The target is the H/ACA RNA-protein complex component Gar1 from Candidatus Methanomassiliicoccus intestinalis.

Target sequence: MKFLGTVSKINYDGKLIVRGSFAPNPRDRIVDNRNKPVGQVGRVFGPVDSPYILVRPNGKGGMLSLIGKQVYIEEVTYNAKGKRRDRRN

Starting nanobody binder, numbered sequentially: QVQLVESGGGLVQPGGSLRLSCAASGFTSNISVMGWYRQAPGKQRELVARFYSYGGTNYADSVKGRFTISGDNAKNTVYLQMNSLKPEDTAVYYCNAIVWSDDDFDASYHYWGQGTQVTVSS

Co-folded model of the target and the binder:
Amino acid sequence: MKFLGTVSKINYDGKLIVRGSFAPNPRDRIVDNRNKPVGQVGRVFGPVDSPYILVRPNGKGGMLSLIGKQVYIEEVTYNAKGKRRDRRN
Amino acid sequence: QVQLVESGGGLVQPGGSLRLSCAASGFTSNISVMGWYRQAPGKQRELVARFYSYGGTNYADSVKGRFTISGDNAKNTVYLQMNSLKPEDTAVYYCNAIVWSDDDFDASYHYWGQGTQVTVSS
């Protein structure tokens, strides 16, 4: 898993704002440091080297435990033939 | 169709308590956020409290410590317990529900109740 950034805010509509260290791809899945689901990337905006990343949450747990949480891009899983299912490095 | 039904408003003396309820029905998608907003005469509508379906709450500074939002996701219902009521809490209280768009990943739709009057007066 690749470090993306830190959850900085919860929007009025329940989506998360992550302050990232790079711009992920739309629809990238993100996980916590235990590889548990946190959410899926939507819009990316703001400074190029420190973007704001809109994330639709899809994990479980309390909202307060999300703020300040470090989050990661989920690793792409390949079968033995290397078929891609989605996303980035 | 989609409905938000508020109840529990009324007239109460300063220092009193009220409990508002909002029941949602007719929604075909999961409701991501339910909450309460209020509008006093001549003022803009303002946030009171939000209840996030995946956990957590958010409160306006003016109500922290006095109001408590809670929810029952199985019933699509949210409650607002209002304690230590003050005359400045007098307003129409609106239930709000937010559903994320299936077609536009970044979009959300808002739904509003009809409102319930809360009057705090000696």

All structures and outcomes here are computed predictions, and none has been checked by experiment.

## Design 1: position 33

If V became Y at binder position 33, in CDR1, would predicted binding suffer?

Result: Yes, it would. V33 rests against target D13, whereas the Y33 design has no reliable placement on the target. The ring may be too bulky here.

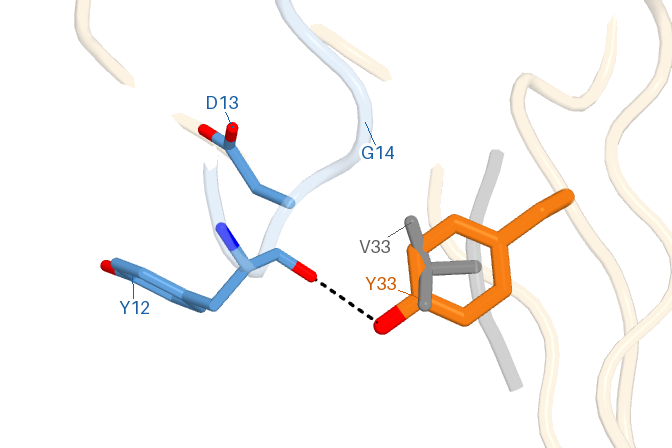
V to Y at position 33 near target Y12, D13 and G14, with the old side chain gray, the new orange and the target blue. These views use one predicted model apiece and draw its polar contacts as dashes; the discussion ignores those that don't recur across predictions.

## Design 2: position 56

After G to Y at position 56, in CDR2, does the modelled binder hold more or less tightly?

Result: More tightly, it seems. Glycine only grazes target M63, while tyrosine lies against target I10, plausibly burying nonpolar surface. Binder S32 also gains a hydrogen bond to the backbone of target D13. This becomes the running best.

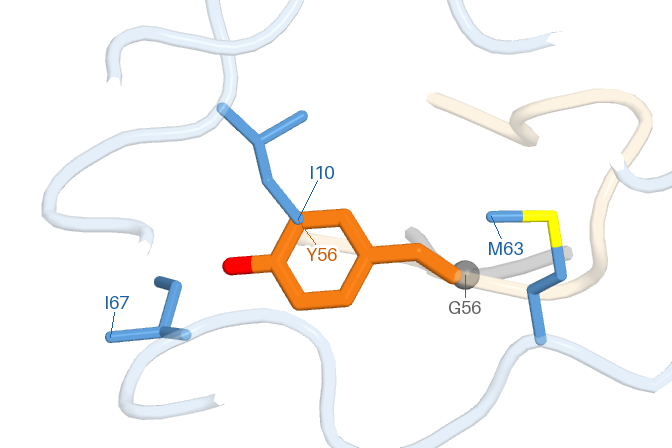
G to Y at position 56, with target I10, M63 and I67.

## Design 3: positions 98, 105 and 108

Does predicted binding survive I to V at position 98, F to L at 105 and S to E at 108, all in CDR3?

Result: No, it weakens sharply, and no dependable pose emerges. In the running best, I98 touches target Y12 and D13, F105 lies against target R27, Q40, G42 and R56, and S108 hydrogen-bonds to target D13 and K15. Smaller nonpolar groups and an acid beside D13 could each hurt, but their effects cannot be separated.

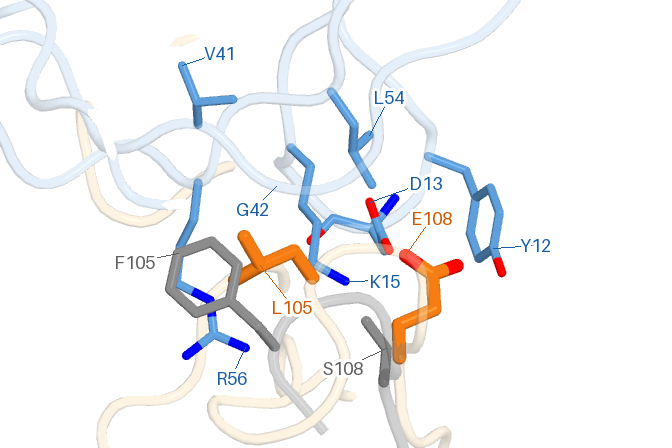
F to L at 105 and S to E at 108, overlaid on the earlier pose, near target D13, K15 and R56.

## Design 4: positions 30, 33 and 52

If N became Y at position 30, V became I at 33 and Y became N at 52, would predicted binding suffer?

Result: Yes, severely, leaving the binder's placement uncertain. Binder N30 has no lasting contact to lose, but V33 meets target D13, and Y52 covers target I10 and G14 while hydrogen-bonding to the N11 backbone. Crowding at 33 or losing the ring at 52 could be responsible.

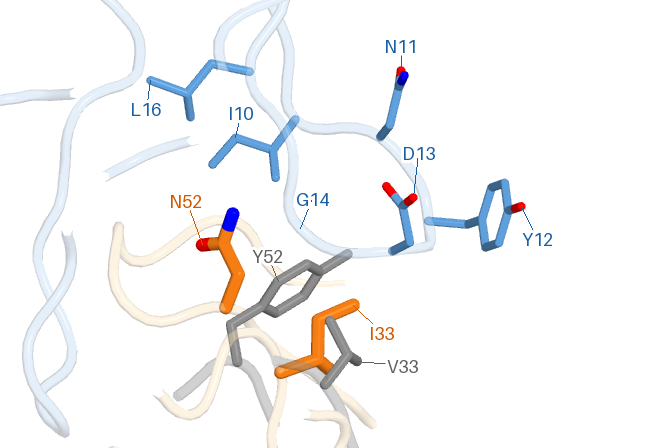
Y to N at 52 and V to I at 33, near target I10, N11, D13 and G14.

## Design 5: position 107

After A to K at position 107, is the modelled grip tighter or looser?

Result: Apparently neither. A107 hydrogen-bonds through its backbone to target K15, which lysine only brushes, and binder F105 loses its backbone bond to target R56. These losses seem tolerable, but the change is not kept.

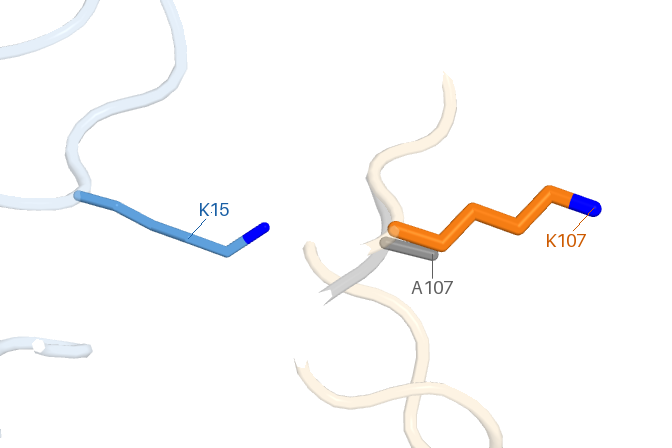
A to K at position 107, beside target K15.

## Design 6: position 33

Does predicted binding survive V to P at position 33 intact?

Result: No, it weakens. Proline still touches target D13, but binder S32 loses its hydrogen bond to that residue's backbone. New contacts from binder Y52 and Y54 do not compensate. Proline's rigid ring may distort the neighboring backbone.

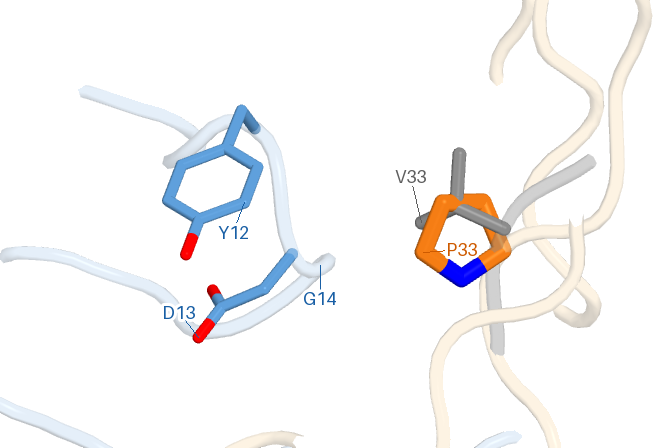
V to P at position 33, with target Y12, D13 and G14.

## Design 7: position 98

If I became L at position 98, would predicted binding suffer?

Result: No, it would hold steady. Both side chains sit against target Y12 and D13, suggesting that similar nonpolar bulk suffices. The running best keeps I98.

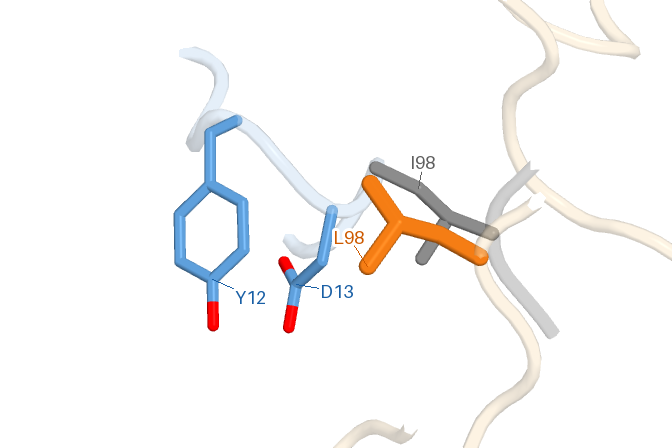
I to L at position 98, with target Y12 and D13.

## Design 8: position 52

After Y to I at position 52, does the modelled binder hold more or less tightly?

Result: Less tightly, it seems. Isoleucine still reaches target G14 but loses tyrosine's contact with I10 and its hydrogen bond to the N11 backbone. Binder S32 also lets go of target D13. This spot probably needs tyrosine's reach and polar tip.

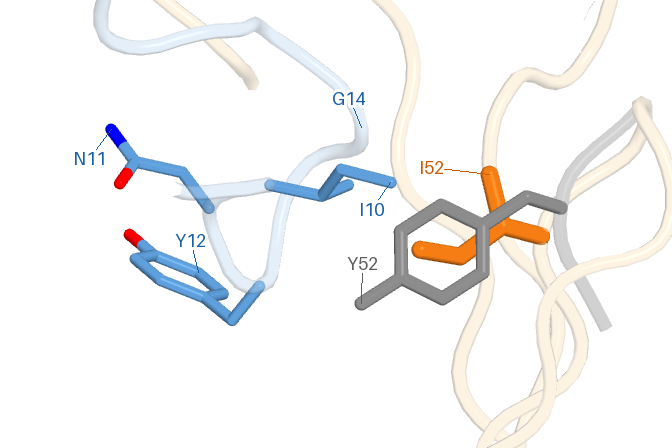
Y to I at position 52, with target I10, N11 and G14.

## Design 9: position 106

Does predicted binding survive D to E at position 106 intact?

Result: Yes, essentially intact. Both acids touch target R43 and L54 and bond through their backbone to K15. Glutamate forms a salt bridge with R43 where aspartate hydrogen-bonds to its backbone, but binder A107 loses its bond to target K15. The exchanges may cancel, and D106 stays.

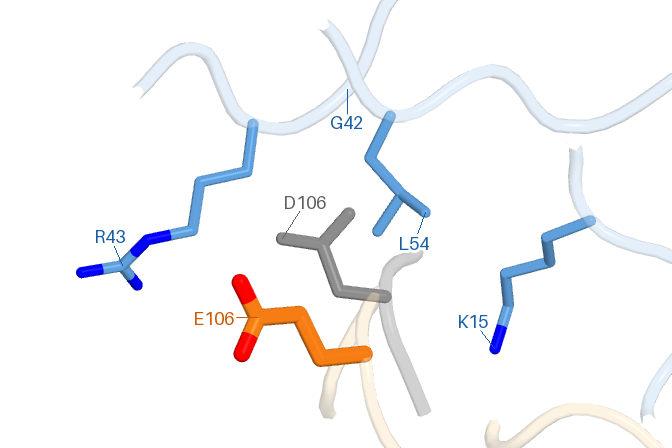
D to E at position 106, with target K15, R43 and L54.

## Design 10: position 100

If W became L at position 100, would predicted binding suffer?

Result: No, it would actually improve. Tryptophan hydrogen-bonds to the backbone of target D13 and touches G14, K15, R56 and P57. Leucine nestles against D13, K15 and R56, with its own backbone bonding to R56. Binder F105 trades target R27 and Q40 for K15 and R43, so the smaller residue may let CDR3 settle better. This is the new running best.

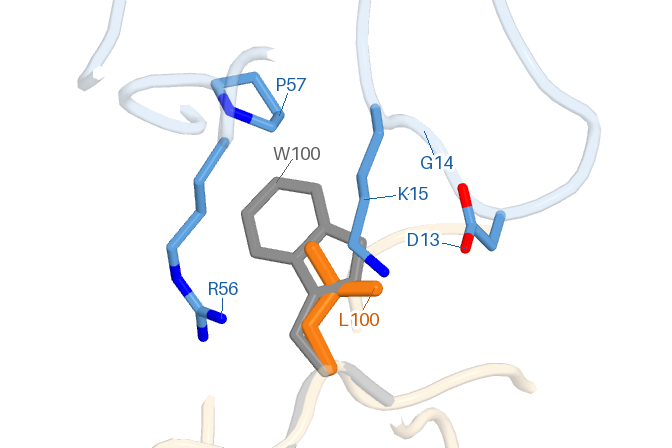
W to L at position 100, with target D13, K15, R56 and P57.

## Design 11: positions 50, 54 and 106

After R to L at position 50, Y to N at 54 and D to E at 106, is the modelled grip tighter or looser?

Result: Much looser. Position 50 still touches target Y12, and 106 keeps the salt bridge it now has with target R43. Binder Y54, however, hydrogen-bonds to the backbones of target G14 and M63 and lies against both, along with P57 and L66. Asparagine only touches M63, making it the likeliest cause, though it is not isolated.

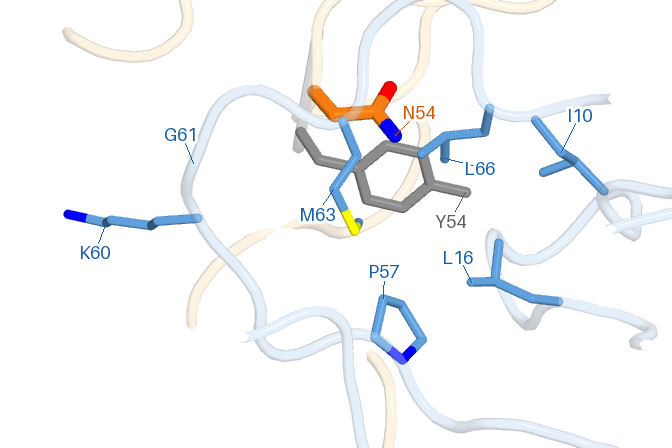
Y to N at position 54, near target P57, M63 and L66.

## Design 12: position 30

Does predicted binding survive N to G at position 30 intact?

Result: Yes, it looks unchanged. Neither residue makes a lasting contact with the target, which probably explains the tolerance. The running best stands.

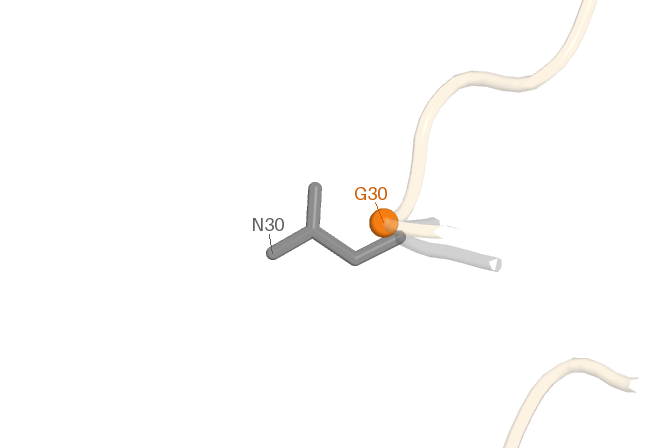
N to G at position 30, with no target residue close enough to draw.

## Design 13: position 56

If Y became I at position 56, would predicted binding suffer?

Result: Yes, it would. Isoleucine meets target L66 instead of I10, and binder F105 loses touch with target R43. Nonpolar character alone seems insufficient, and the ring's reach to I10 may matter.

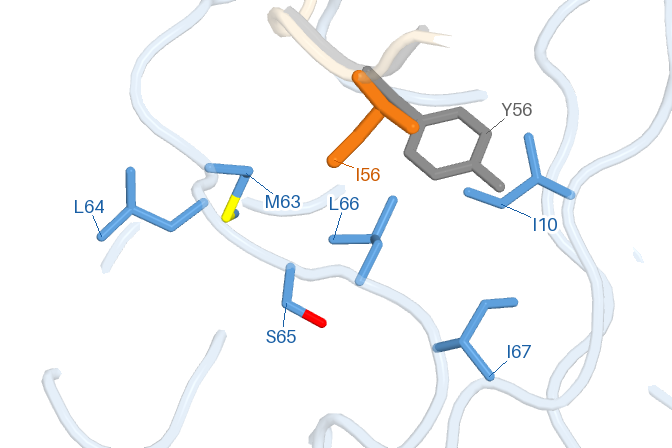
Y to I at position 56, with target I10 and L66.

## Design 14: position 54

After Y to F at position 54, does the modelled binder hold more or less tightly?

Result: Less tightly, it seems. Phenylalanine keeps tyrosine's packing and adds target I10, but the hydrogen bonds to the backbones of target G14 and M63 disappear. Since only the hydroxyl is removed, that group probably helps anchor CDR2.

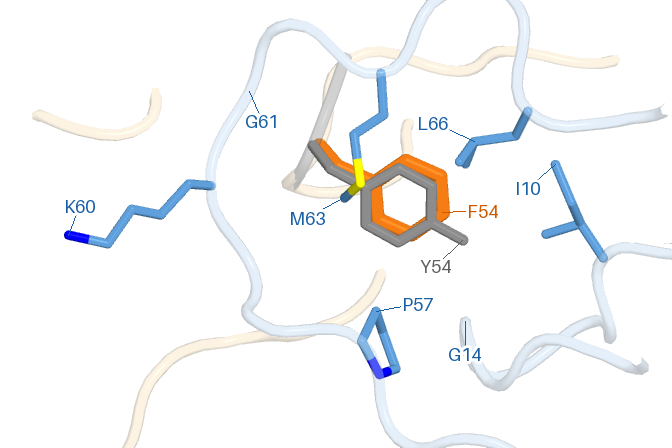
Y to F at position 54, with target I10, G14, P57, M63 and L66.

## Design 15: positions 50, 56 and 98

Does predicted binding survive R to Y at position 50, Y to M at 56 and I to N at 98?

Result: No, it weakens greatly. Positions 50 and 98 keep their partners, and methionine retains target I10 while adding L64 and L66. Binder F105 slips from target K15 and R43 toward R27 and Q40. The contacts do not explain so large a drop or single out one change.

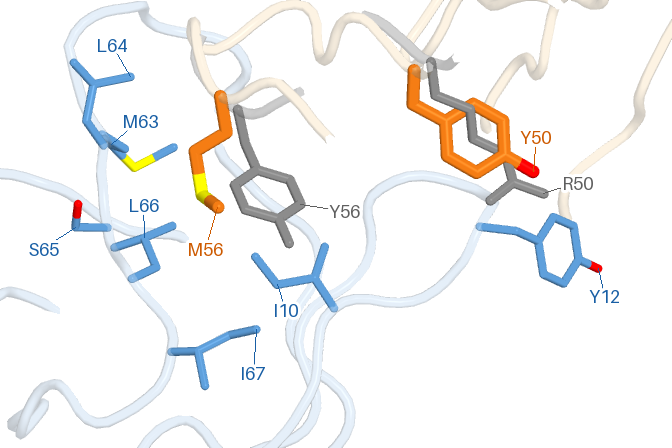
Y to M at 56 and R to Y at 50, near target I10, Y12, L64 and L66.

## Design 16: positions 30, 53 and 58

If N became G at position 30, S became Y at 53 and N became L at 58, would predicted binding suffer?

Result: No, it would improve. Binder S53 barely reaches target G61, whereas Y53 lies against target P57 and G59 and hydrogen-bonds to the backbones of target N58 and G59. Binder positions 30 and 58 make no stable contact before or after. Y53 is the likely contributor, though it is never tried alone. All three changes enter the running best.

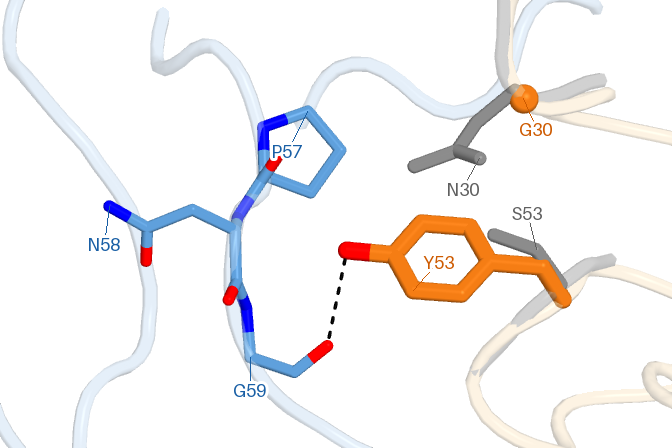
S to Y at 53 and N to G at 30, with target P57, N58 and G59.

## Design 17: position 54

After Y to H at position 54, is the modelled grip tighter or looser?

Result: Far looser. Histidine touches only target G59, giving up tyrosine's packing on G14, P57 and L66 and its hydrogen bonds to the G14, G62 and M63 backbones. Binder Y53 also loses its bond to target N58. The shorter, more polar ring apparently cannot span this site.

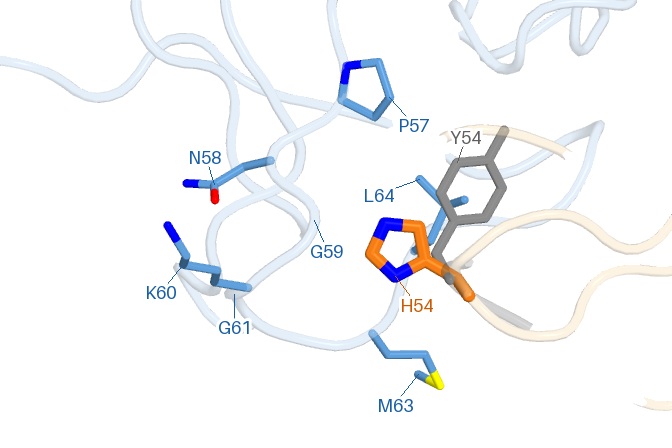
Y to H at position 54, near target P57, N58, G59 and M63.

## What this target wants

Design 16 is the overall best, with binder changes G30, Y53, L58 and the earlier Y56 and L100. It is predicted to bind far better than the start, with moderate confidence in its interface.

Final sequence: QVQLVESGGGLVQPGGSLRLSCAASGFTSGISVMGWYRQAPGKQRELVARFYYYGYTLYADSVKGRFTISGDNAKNTVYLQMNSLKPEDTAVYYCNAIVLSDDDFDASYHYWGQGTQVTVSS

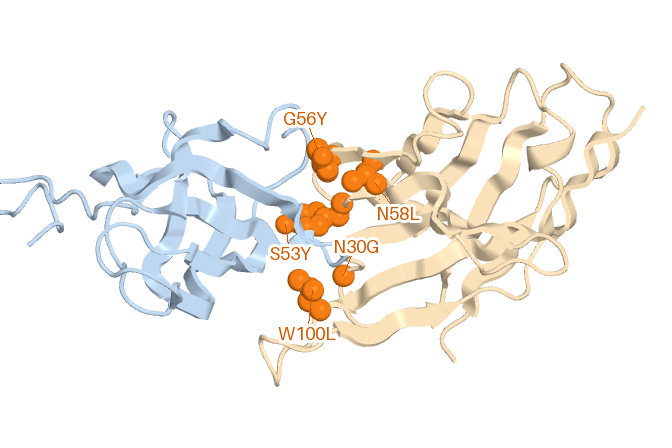
The final complex, with the target pale blue, the binder pale orange and changed side chains as orange spheres.

The predictions favor a tyrosine-rich CDR2 that combines packing with hydrogen bonds to the target's backbone. Binder Y52 and Y56 cover target I10, Y54 reaches from target G14 to M63, and Y53 probably helps at target P57 to G59.

Around target Y12 and D13, they favor compact valine at binder position 33 and isoleucine or leucine at 98. Against the basic patch of target K15, R43 and R56, the favored CDR3 has leucine rather than tryptophan at 100, retains F105, and offers acids at 102 and 106 for salt bridges. Either acid serves at 106, and positions 30 and 107 tolerate the changes tried.

The predictions argue against tyrosine or proline at 33, isoleucine at 52 or 56, and replacing Y54, even with phenylalanine.